# Designing a minibinder for a gamma-glutamylcyclotransferase AIG2-like domain

The binder covers a surface of loops and helices on a gamma-glutamylcyclotransferase AIG2-like domain-containing protein from Actinomycetota. Hydrophobic side chains lie there among acidic residues, arginines and histidines. The binder has 69 residues and meets this surface with two helices. All structures and binding effects described here are predicted by computation, not measured.

Target sequence: MHRLPVAPPAACDPHRPGEAGAPLVVSSPHLLFVYGTLRPGEVRWHHLEPFVVGEGVPATVPGQLFDTGLEYPAAMFDRAGTIHGRVYQLAAATLDAALAHLDEVEGAVRGLYHRVVVGTSDGEQAWAYQCGDERLLVRHLEHGDWMLR

Starting binder sequence: SRVELAREFFERNMRWLRRRLRRLERALARAGGDEREKLELAIALVRRLMGRERAQYQSVLAAEARRQQ

Co-folded model of the target and the binder:
């Protein structure tokens, strides 16, 4: 069974009871995929650290990664390619607070980035921040890894 | 140019952050005891984000100056 429905509809046909898995997609992900400055040892990690459970795991998602030239990366997850990063579990009790805080930090409240759901290499759904302004897509990082920029 | 792009994003982001800071400071001036701590934390976050914006912009300027040597 696939645990990561990449861009499939959440709803199931009610006339196929064996496929009644649609309500599981209604839940918000508890995972966050990070590929840039929110990683441990990077300048924004302290914004994420209070909300995570455990150590996270290396992961990849489909897409393209860019160096903005402004000391941070930008990602497009609706393109072919591979982005390398890590997935962290967010504590269930503070999930909404974590996402609201990160939306502020990443400028999603003003459209600099958009918080979207991505499918990870392990078949999981995770939140991630996609570029909200195409002018940030300055230099394509073909290796897909901010740490190798 | 990279510097021109950096300045544009810096000025836009700072304008938004300054407006948010002013709104929070006005709210703090009117707040009772139970709301003050929340507003102080929000103000501290906004000030940290403004500092981040300045540092990122200064880093771009420094990198460009080094390339012109």
């Amino acid at each position: 069974m696939h645990r990561l429905p990449v861009a499939p509809p959440a709803a199931c046909d009610p006339h196929r009871p064996g496929e009644a898995g649609a309500p599981l997609v209604v839940s918000s992900p508890h995972l966050l995929f990070v590929y840039g400055t929110l990683r441990p040892g990077e300048v924004r990690w302290h914004h994420l650290e209070p909300f995570v459970v455990g150590e996270g795991v290396p992961a990849t998602v489909p897409g393209q990664l860019f160096d903005t030239g402004l000391e941070y990366p930008a990602a497009m997850f609706d393109r072919a390619g591979t982005i390398h990063g890590r997935v962290y579990q967010l504590a269930a009790a503070t999930l909404d607070a974590a996402l609201a805080h990160l939306d502020e930090v990443e400028g999603a409240v003003r459209g600099l980035y958009h918080r979207v759901v991505v499918g990870t290499s392990d078949g999981e759904q995770a939140w991630a921040y996609q570029c909200g302004d195409e002018r940030l897509l300055v230099r394509h990082l073909e290796h897909g890894d901010w740490m190798l920029r | 140019s990279r510097v021109e792009l950096a300045r544009e994003f810096f000025e836009r982001n700072m304008r938004w952050l300054r407006r948010r800071l002013r709104r929070l400071e006005r709210a703090l001036a009117r707040a009772g005891g139970d709301e003050r701590e929340k507003l102080e934390l929000a103000i501290a976050l906004v000030r940290r984000l403004m500092g981040r914006e300045r540092a990122q912009y200064q880093s771009v300027l420094a990198a460009e100056a080094r390339r012109q040597q």

On the binder's first helix, F9 sits among target L70, L112, D133, R135 and L136, while E8, R12 and R20 form salt bridges with target R135, D133 and E104, respectively. The second helix runs past target H101, V105, R44, Y72 and E71. Each variant is built from and compared with the incumbent, the best design so far. Substitutions always refer to the binder, and because they come in groups, explanations involving any one of them are inferences.

1. F9A+R20V+S59K is predicted to bind much more weakly than the starting design, which remains the incumbent. The variant cannot be placed reliably on the target, so only the old contacts offer clues. Alanine removes the ring that lay against target L70, L112 and L136, and valine cannot reproduce the salt bridge to target E104. The replaced serine had hydrogen-bonded to target E71.

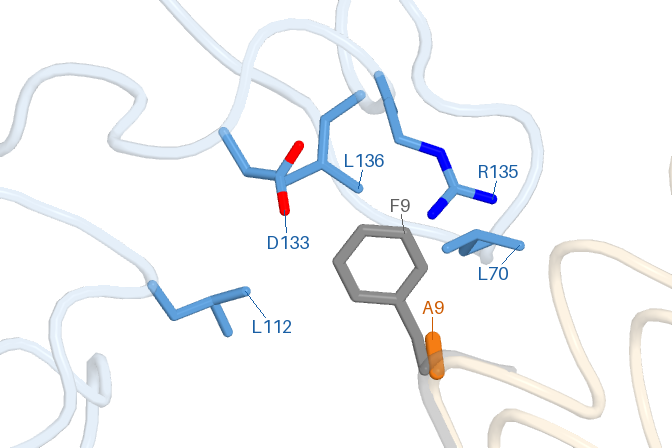
F9A is overlaid on the earlier pose, with the old side chain gray, the new one orange, and target L70, L112, D133, R135 and L136 blue. These views use one predicted model apiece and draw its polar contacts as dashes; the text counts only contacts that most of the models share.

2. R2K+L49Y+Q56R is predicted to diminish binding sharply and is discarded. No dependable bound arrangement emerges. Binder L49 had rested against target E104 and V105, where tyrosine may be too bulky. Binder Q56 had met target Y72, and an arginine there would bring positive charge near target R44.

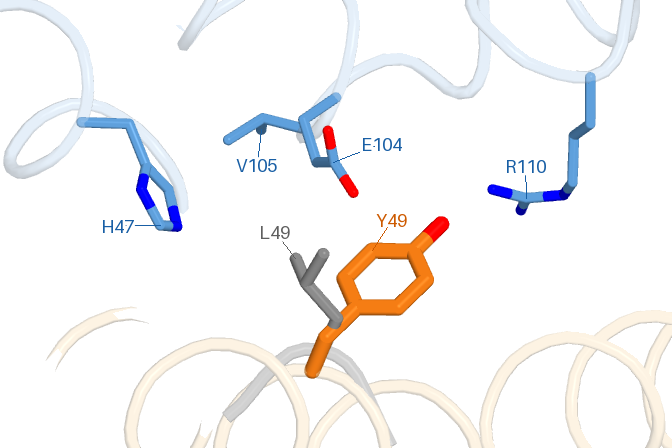
L49Y is overlaid on the earlier pose beside target H47, E104, V105 and R110.

3. W16H+R52E+Q56F is predicted to bind more tightly and becomes the incumbent. On the second helix, R52 had sat close to the like charge of target R44. Glutamate instead forms a salt bridge with it and hydrogen-bonds to target H46 and H47, while binder E53 also pairs with R44. The new F56 ring lies against target T37, V43, R44 and Y72. Binder H16 keeps contact with target R110 but loses V109. Better charge matching and broader packing plausibly both contribute.

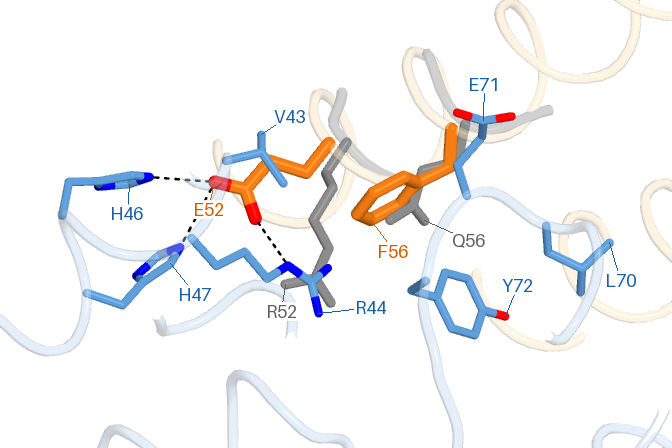
Q56F and R52E are shown with target V43, R44, H46, H47 and Y72.

4. F9I+Q58R+E64L is predicted to stabilize the complex, and all three substitutions carry forward. Of the phenylalanine's partners, isoleucine retains only target L112. Binder R58 makes no lasting contact, and L64 just grazes target G69 and L70. Meanwhile, binder R2 settles against target L70 and gains hydrogen bonds to the backbone of T68 and R135. That anchoring may outweigh the losses, which include the salt bridge from binder R12 to target D133.

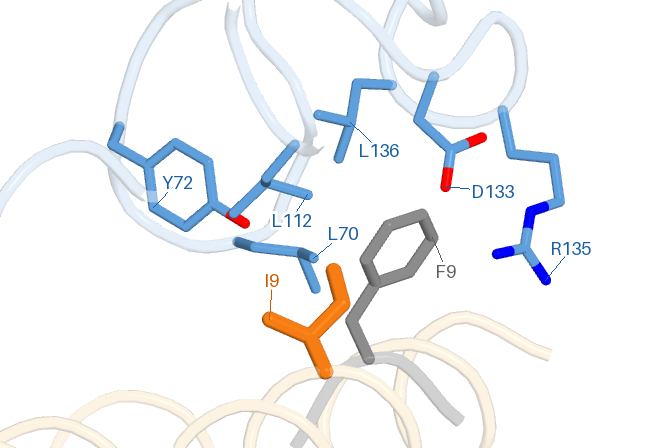
F9I is shown among target L70, Y72, L112, D133, R135 and L136.

5. R2W+L5M+R20V is predicted to destabilize the complex severely, so the incumbent stands. The variant's position on the target is uncertain. Tryptophan is unlikely to span the backbone of target T68 and R135 as arginine's branched hydrogen-bonding group does. Methionine alters a side chain that lay against target L70 and R135, and valine again removes the charge facing target E104.

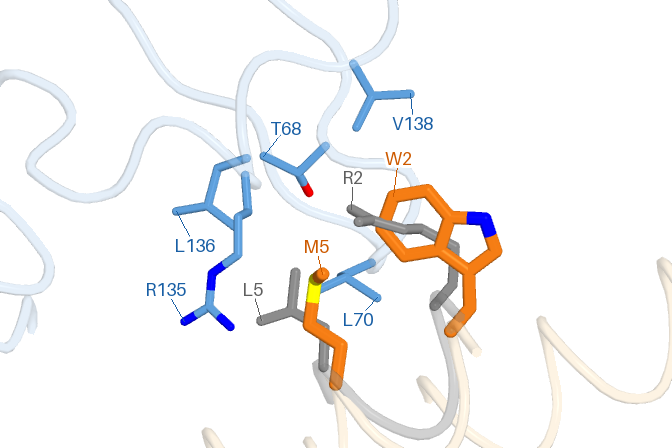
R2W and L5M are overlaid on the earlier pose near target T68, L70 and R135.

6. L17G+R20M+F56S is predicted to bind far more weakly and is dropped. None of the new residues holds a contact. Methionine gives up the salt bridge to target E104, and serine loses the ring's packing against target V43, E71 and Y72. Glycine, with its flexible backbone, may also loosen the first helix.

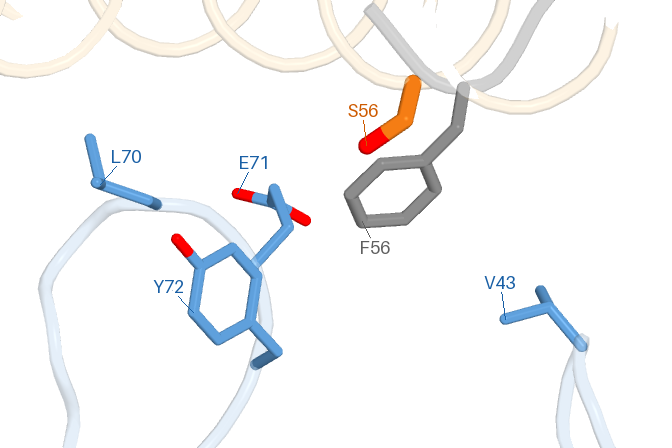
F56S is shown with target V43, L70, E71 and Y72.

7. R2K+A6G+L45I is predicted to diminish binding and is not kept. Lysine rests against target G69 but lacks arginine's hydrogen bonds to the backbone of T68 and R135, suggesting that positive charge alone is insufficient here. Isoleucine only brushes target H101, where leucine made fuller contact. Position 6 stays at the fringe of target L70.

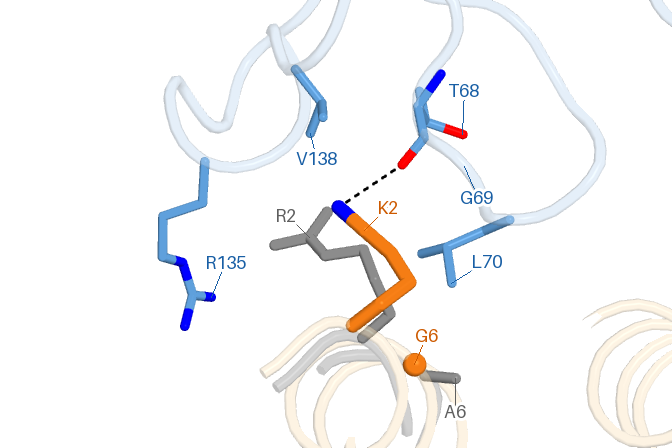
R2K and A6G are shown near target T68, G69, L70 and R135.

8. A44R+R48Y+S59R is predicted to boost binding and becomes the incumbent. None of these second-helix positions had a persistent contact in the previous incumbent. Now tyrosine hydrogen-bonds to target H46, and the long arginine at 59 forms a salt bridge with target E71. Binder R44 still has no stable partner, making the other two substitutions the likelier contributors.

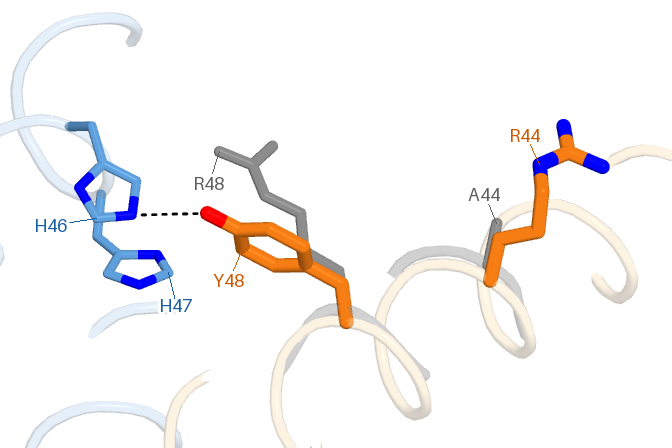
R48Y and A44R are shown with target H46 and H47.

9. Y48H+L49F+E52H is predicted to destabilize the complex greatly and is set aside. The new histidines remain near target H46, but the hydrogen bonds from binder Y48 to H46 and from binder E52 to H46 and H47 disappear. Phenylalanine adds packing against target H47 and H101, which apparently does not compensate for these polar links.

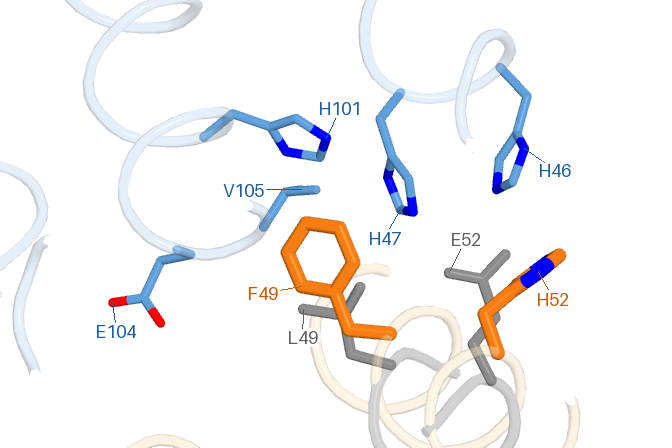
L49F and E52H are shown with target H46, H47, H101, E104 and V105.

10. H16S+E52I+R67K is predicted to bind much more weakly, leaving the incumbent in place. Its bound geometry is unresolved. In the incumbent, H16 hydrogen-bonds to target E104 and lies against V109 and R110, a reach that serine probably lacks. Isoleucine's side chain cannot hydrogen-bond to the target histidines, and lysine may not engage both the target G69 backbone and E71 as binder R67 does.

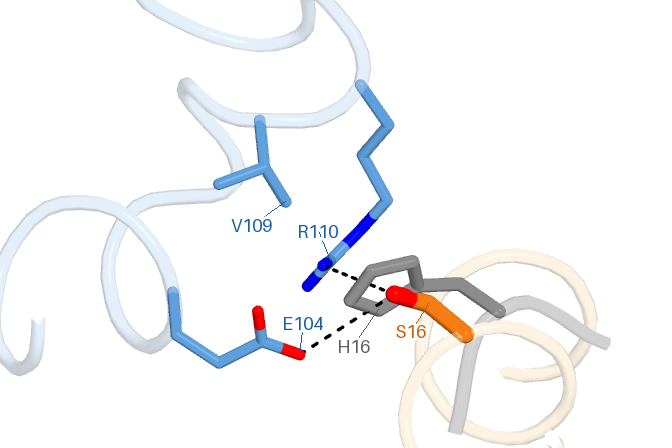
H16S is shown beside target E104, V109 and R110.

11. A6G+E52W+L64E is predicted to diminish binding greatly and is discarded. There is no trustworthy pose to inspect. Binder A6 and L64 had only skimmed the target loop around L70, so the clearest chemical cost is a bulky tryptophan replacing the glutamate that bonded to target H46 and H47. Glycine could also weaken the first helix.

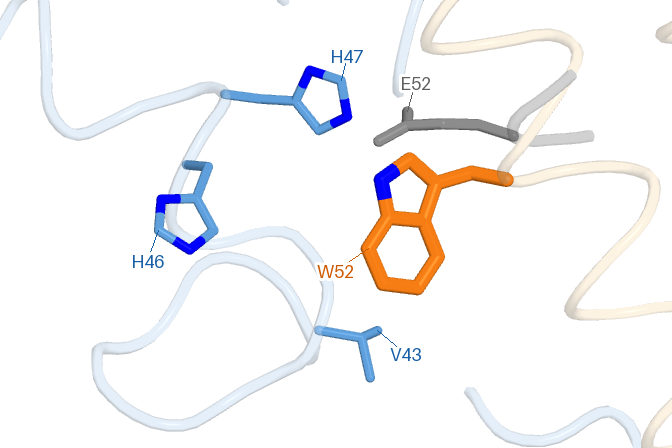
E52W is shown with target V43, H46 and H47.

12. With E8Y+R59K+R67H, the binder is predicted to bind far more weakly, and the incumbent stays. Tyrosine trades the salt bridge to target R135 for a hydrogen bond and packing, while binder R2 loses its hold on target L70 and the R135 backbone. Neither K59 nor H67 preserves a salt bridge to target E71. Since lysine is also positive, arginine's reach and shape may matter at 59.

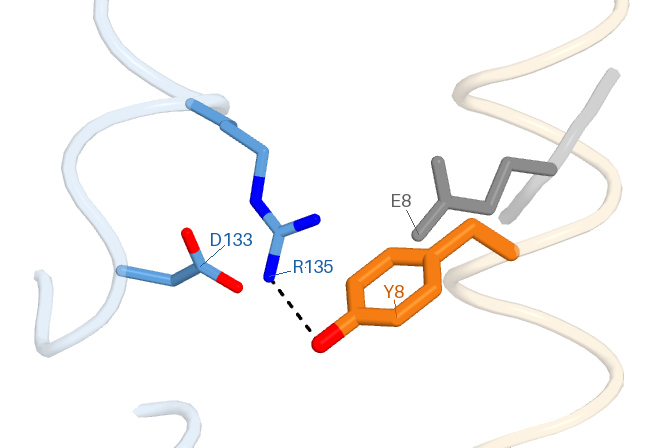
E8Y is shown beside target D133 and R135.

13. R12Y+E52N+R59Y is predicted to destabilize the complex markedly and is not retained. Binder Y12 keeps the hydrogen bond to the target R110 backbone. However, N52 merely rests against target H47, without glutamate's hydrogen bonds, and Y59 meets target E71 without a salt bridge. Binder I9 and L45 also lose their packing, suggesting a disturbance across both helices.

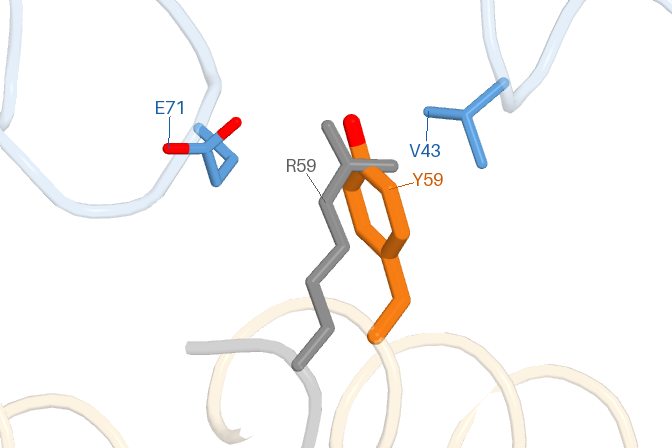
R59Y is shown with target V43 and E71.

14. L5R+L17R+F56Y is predicted to diminish binding steeply and is dropped. No reliable placement is found, so the cause is unclear. Arginine at 5 would put positive charge where leucine lay against target L70 and the positive R135. Tyrosine adds a hydroxyl that may fit poorly beside target E71 and Y72. Binder L17 had scarcely reached the target.

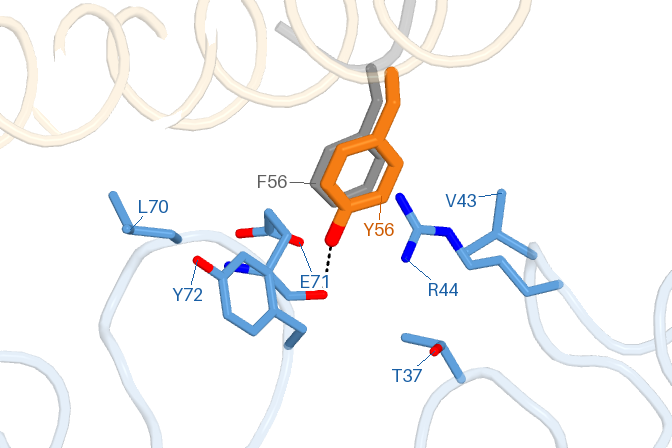
F56Y is shown among target T37, V43, R44, E71 and Y72.

15. E52P+A63E+L64F is predicted to bind far more weakly and is rejected. The variant has no well-defined pose, but general chemistry suggests two problems. Proline removes the side-chain hydrogen bonds to target H46 and H47 and tends to break helices. Glutamate at 63 introduces a like charge where a small alanine had sat against target E71.

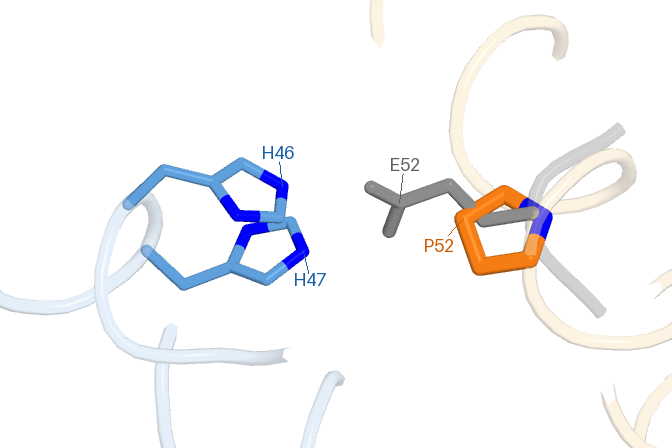
E52P is overlaid on the earlier pose beside target H46 and H47.

16. R12N+R20Y+E52L is predicted to destabilize the complex substantially, so the incumbent holds. The binder shifts on the target. Asparagine loses the hydrogen bond to the target R110 backbone, and tyrosine exchanges the salt bridge to target E104 for packing there and a hydrogen bond to H101. Leucine contacts target H46 without hydrogen bonding. Binder Y48 also loses its hydrogen bond and R67 its salt bridge, so the new packing seems a poor exchange.

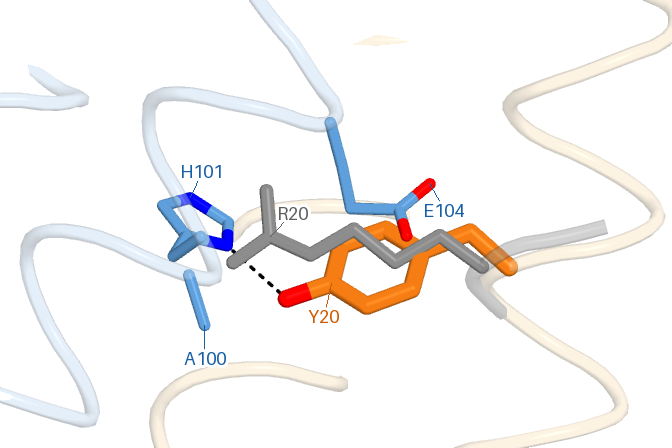
R20Y is shown near target A100, H101 and E104, with the old binder overlaid on the new pose.

17. I9F+F56H+R59S is predicted to diminish binding strongly and is not kept. Phenylalanine recovers broad contact with target L70, L112, D133 and L136, but binder R2 loses target L70 and its bond to the R135 backbone. This mirrors variant 4 and hints that a large residue at 9 interferes with R2. On the second helix, H56 retains target Y72, but neither it nor S59 engages E71.

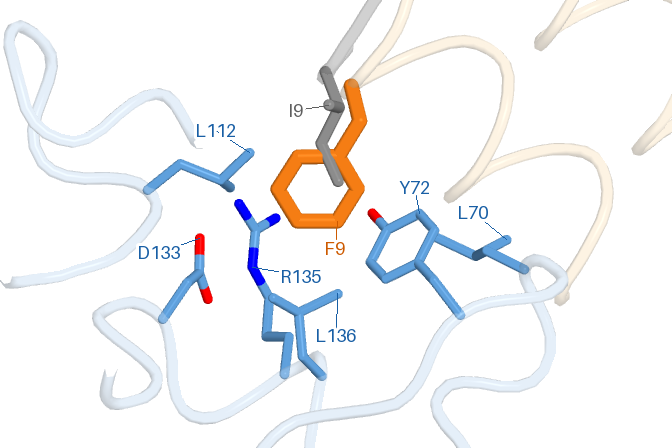
I9F is shown among target L70, Y72, L112, D133, R135 and L136.

18. R2A+L49F+A63W is predicted to bind much more weakly and is discarded. Alanine removes the hydrogen bonds to the backbone of target T68 and R135. The larger residues add contacts, F49 with target H101 and E104, and W63 with target G69, L70 and E71. Yet binder L45 loses target H101, Y48 loses its bond to H46, and F56 loses E71, so the added bulk may displace useful neighbors.

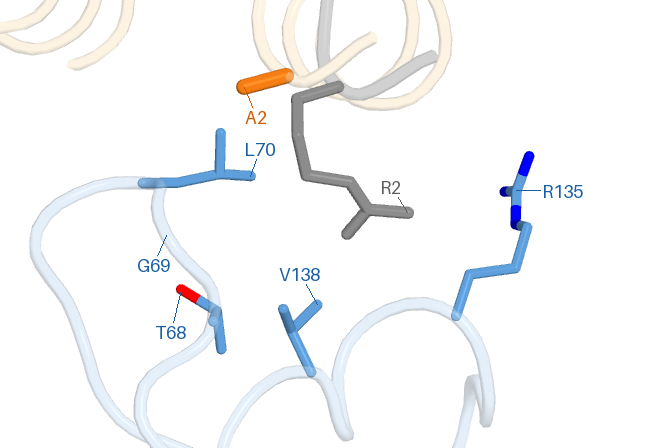
R2A is shown with target T68, G69, L70, R135 and V138.

The best design overall is variant 8, which is predicted to bind far more tightly than the start and has a confidently modelled interface. It combines W16H+R52E+Q56F, F9I+Q58R+E64L and A44R+R48Y+S59R.

Final binder sequence: SRVELAREIFERNMRHLRRRLRRLERALARAGGDEREKLELAIRLVRYLMGEERAFYRRVLAALARRQQ

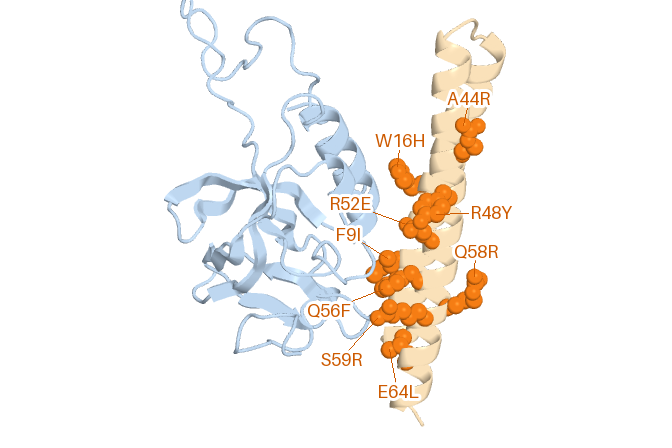
The final complex shows the target in pale blue and the binder in pale orange, with side chains that differ from the start as orange spheres.

What does this target want from a binder? No substitution is tested alone, so the answer rests on recurring patterns. On the second helix, the predictions favor glutamate at 52 to hydrogen-bond with target H46 and H47, and every variant that replaces it fares much worse. They also favor a hydrogen-bonding tyrosine at 48 facing target H46, phenylalanine at 56 against target E71 and Y72, and arginines at 59 and 67 pairing with E71. Binder L45, V60 and A63 supply the surrounding nonpolar packing.

On the first helix, the predictions favor arginine at 2 to link the backbone of target T68 and R135, with aliphatic residues at 5 and 9 against target L70 and L112. Binder E8 and R20 complement the charges of target R135 and E104, while binder R12, N13 and H16 provide hydrogen bonds around target R110 and E104.

The predictions disfavor combinations that put lysine in place of the arginines at 2, 59 or 67, remove the charge at 20, enlarge positions 49 or 63, or introduce glycine or proline into a helix. Across this surface, they favor preserving well-placed hydrogen bonds and matched charges over adding bulk for extra contact.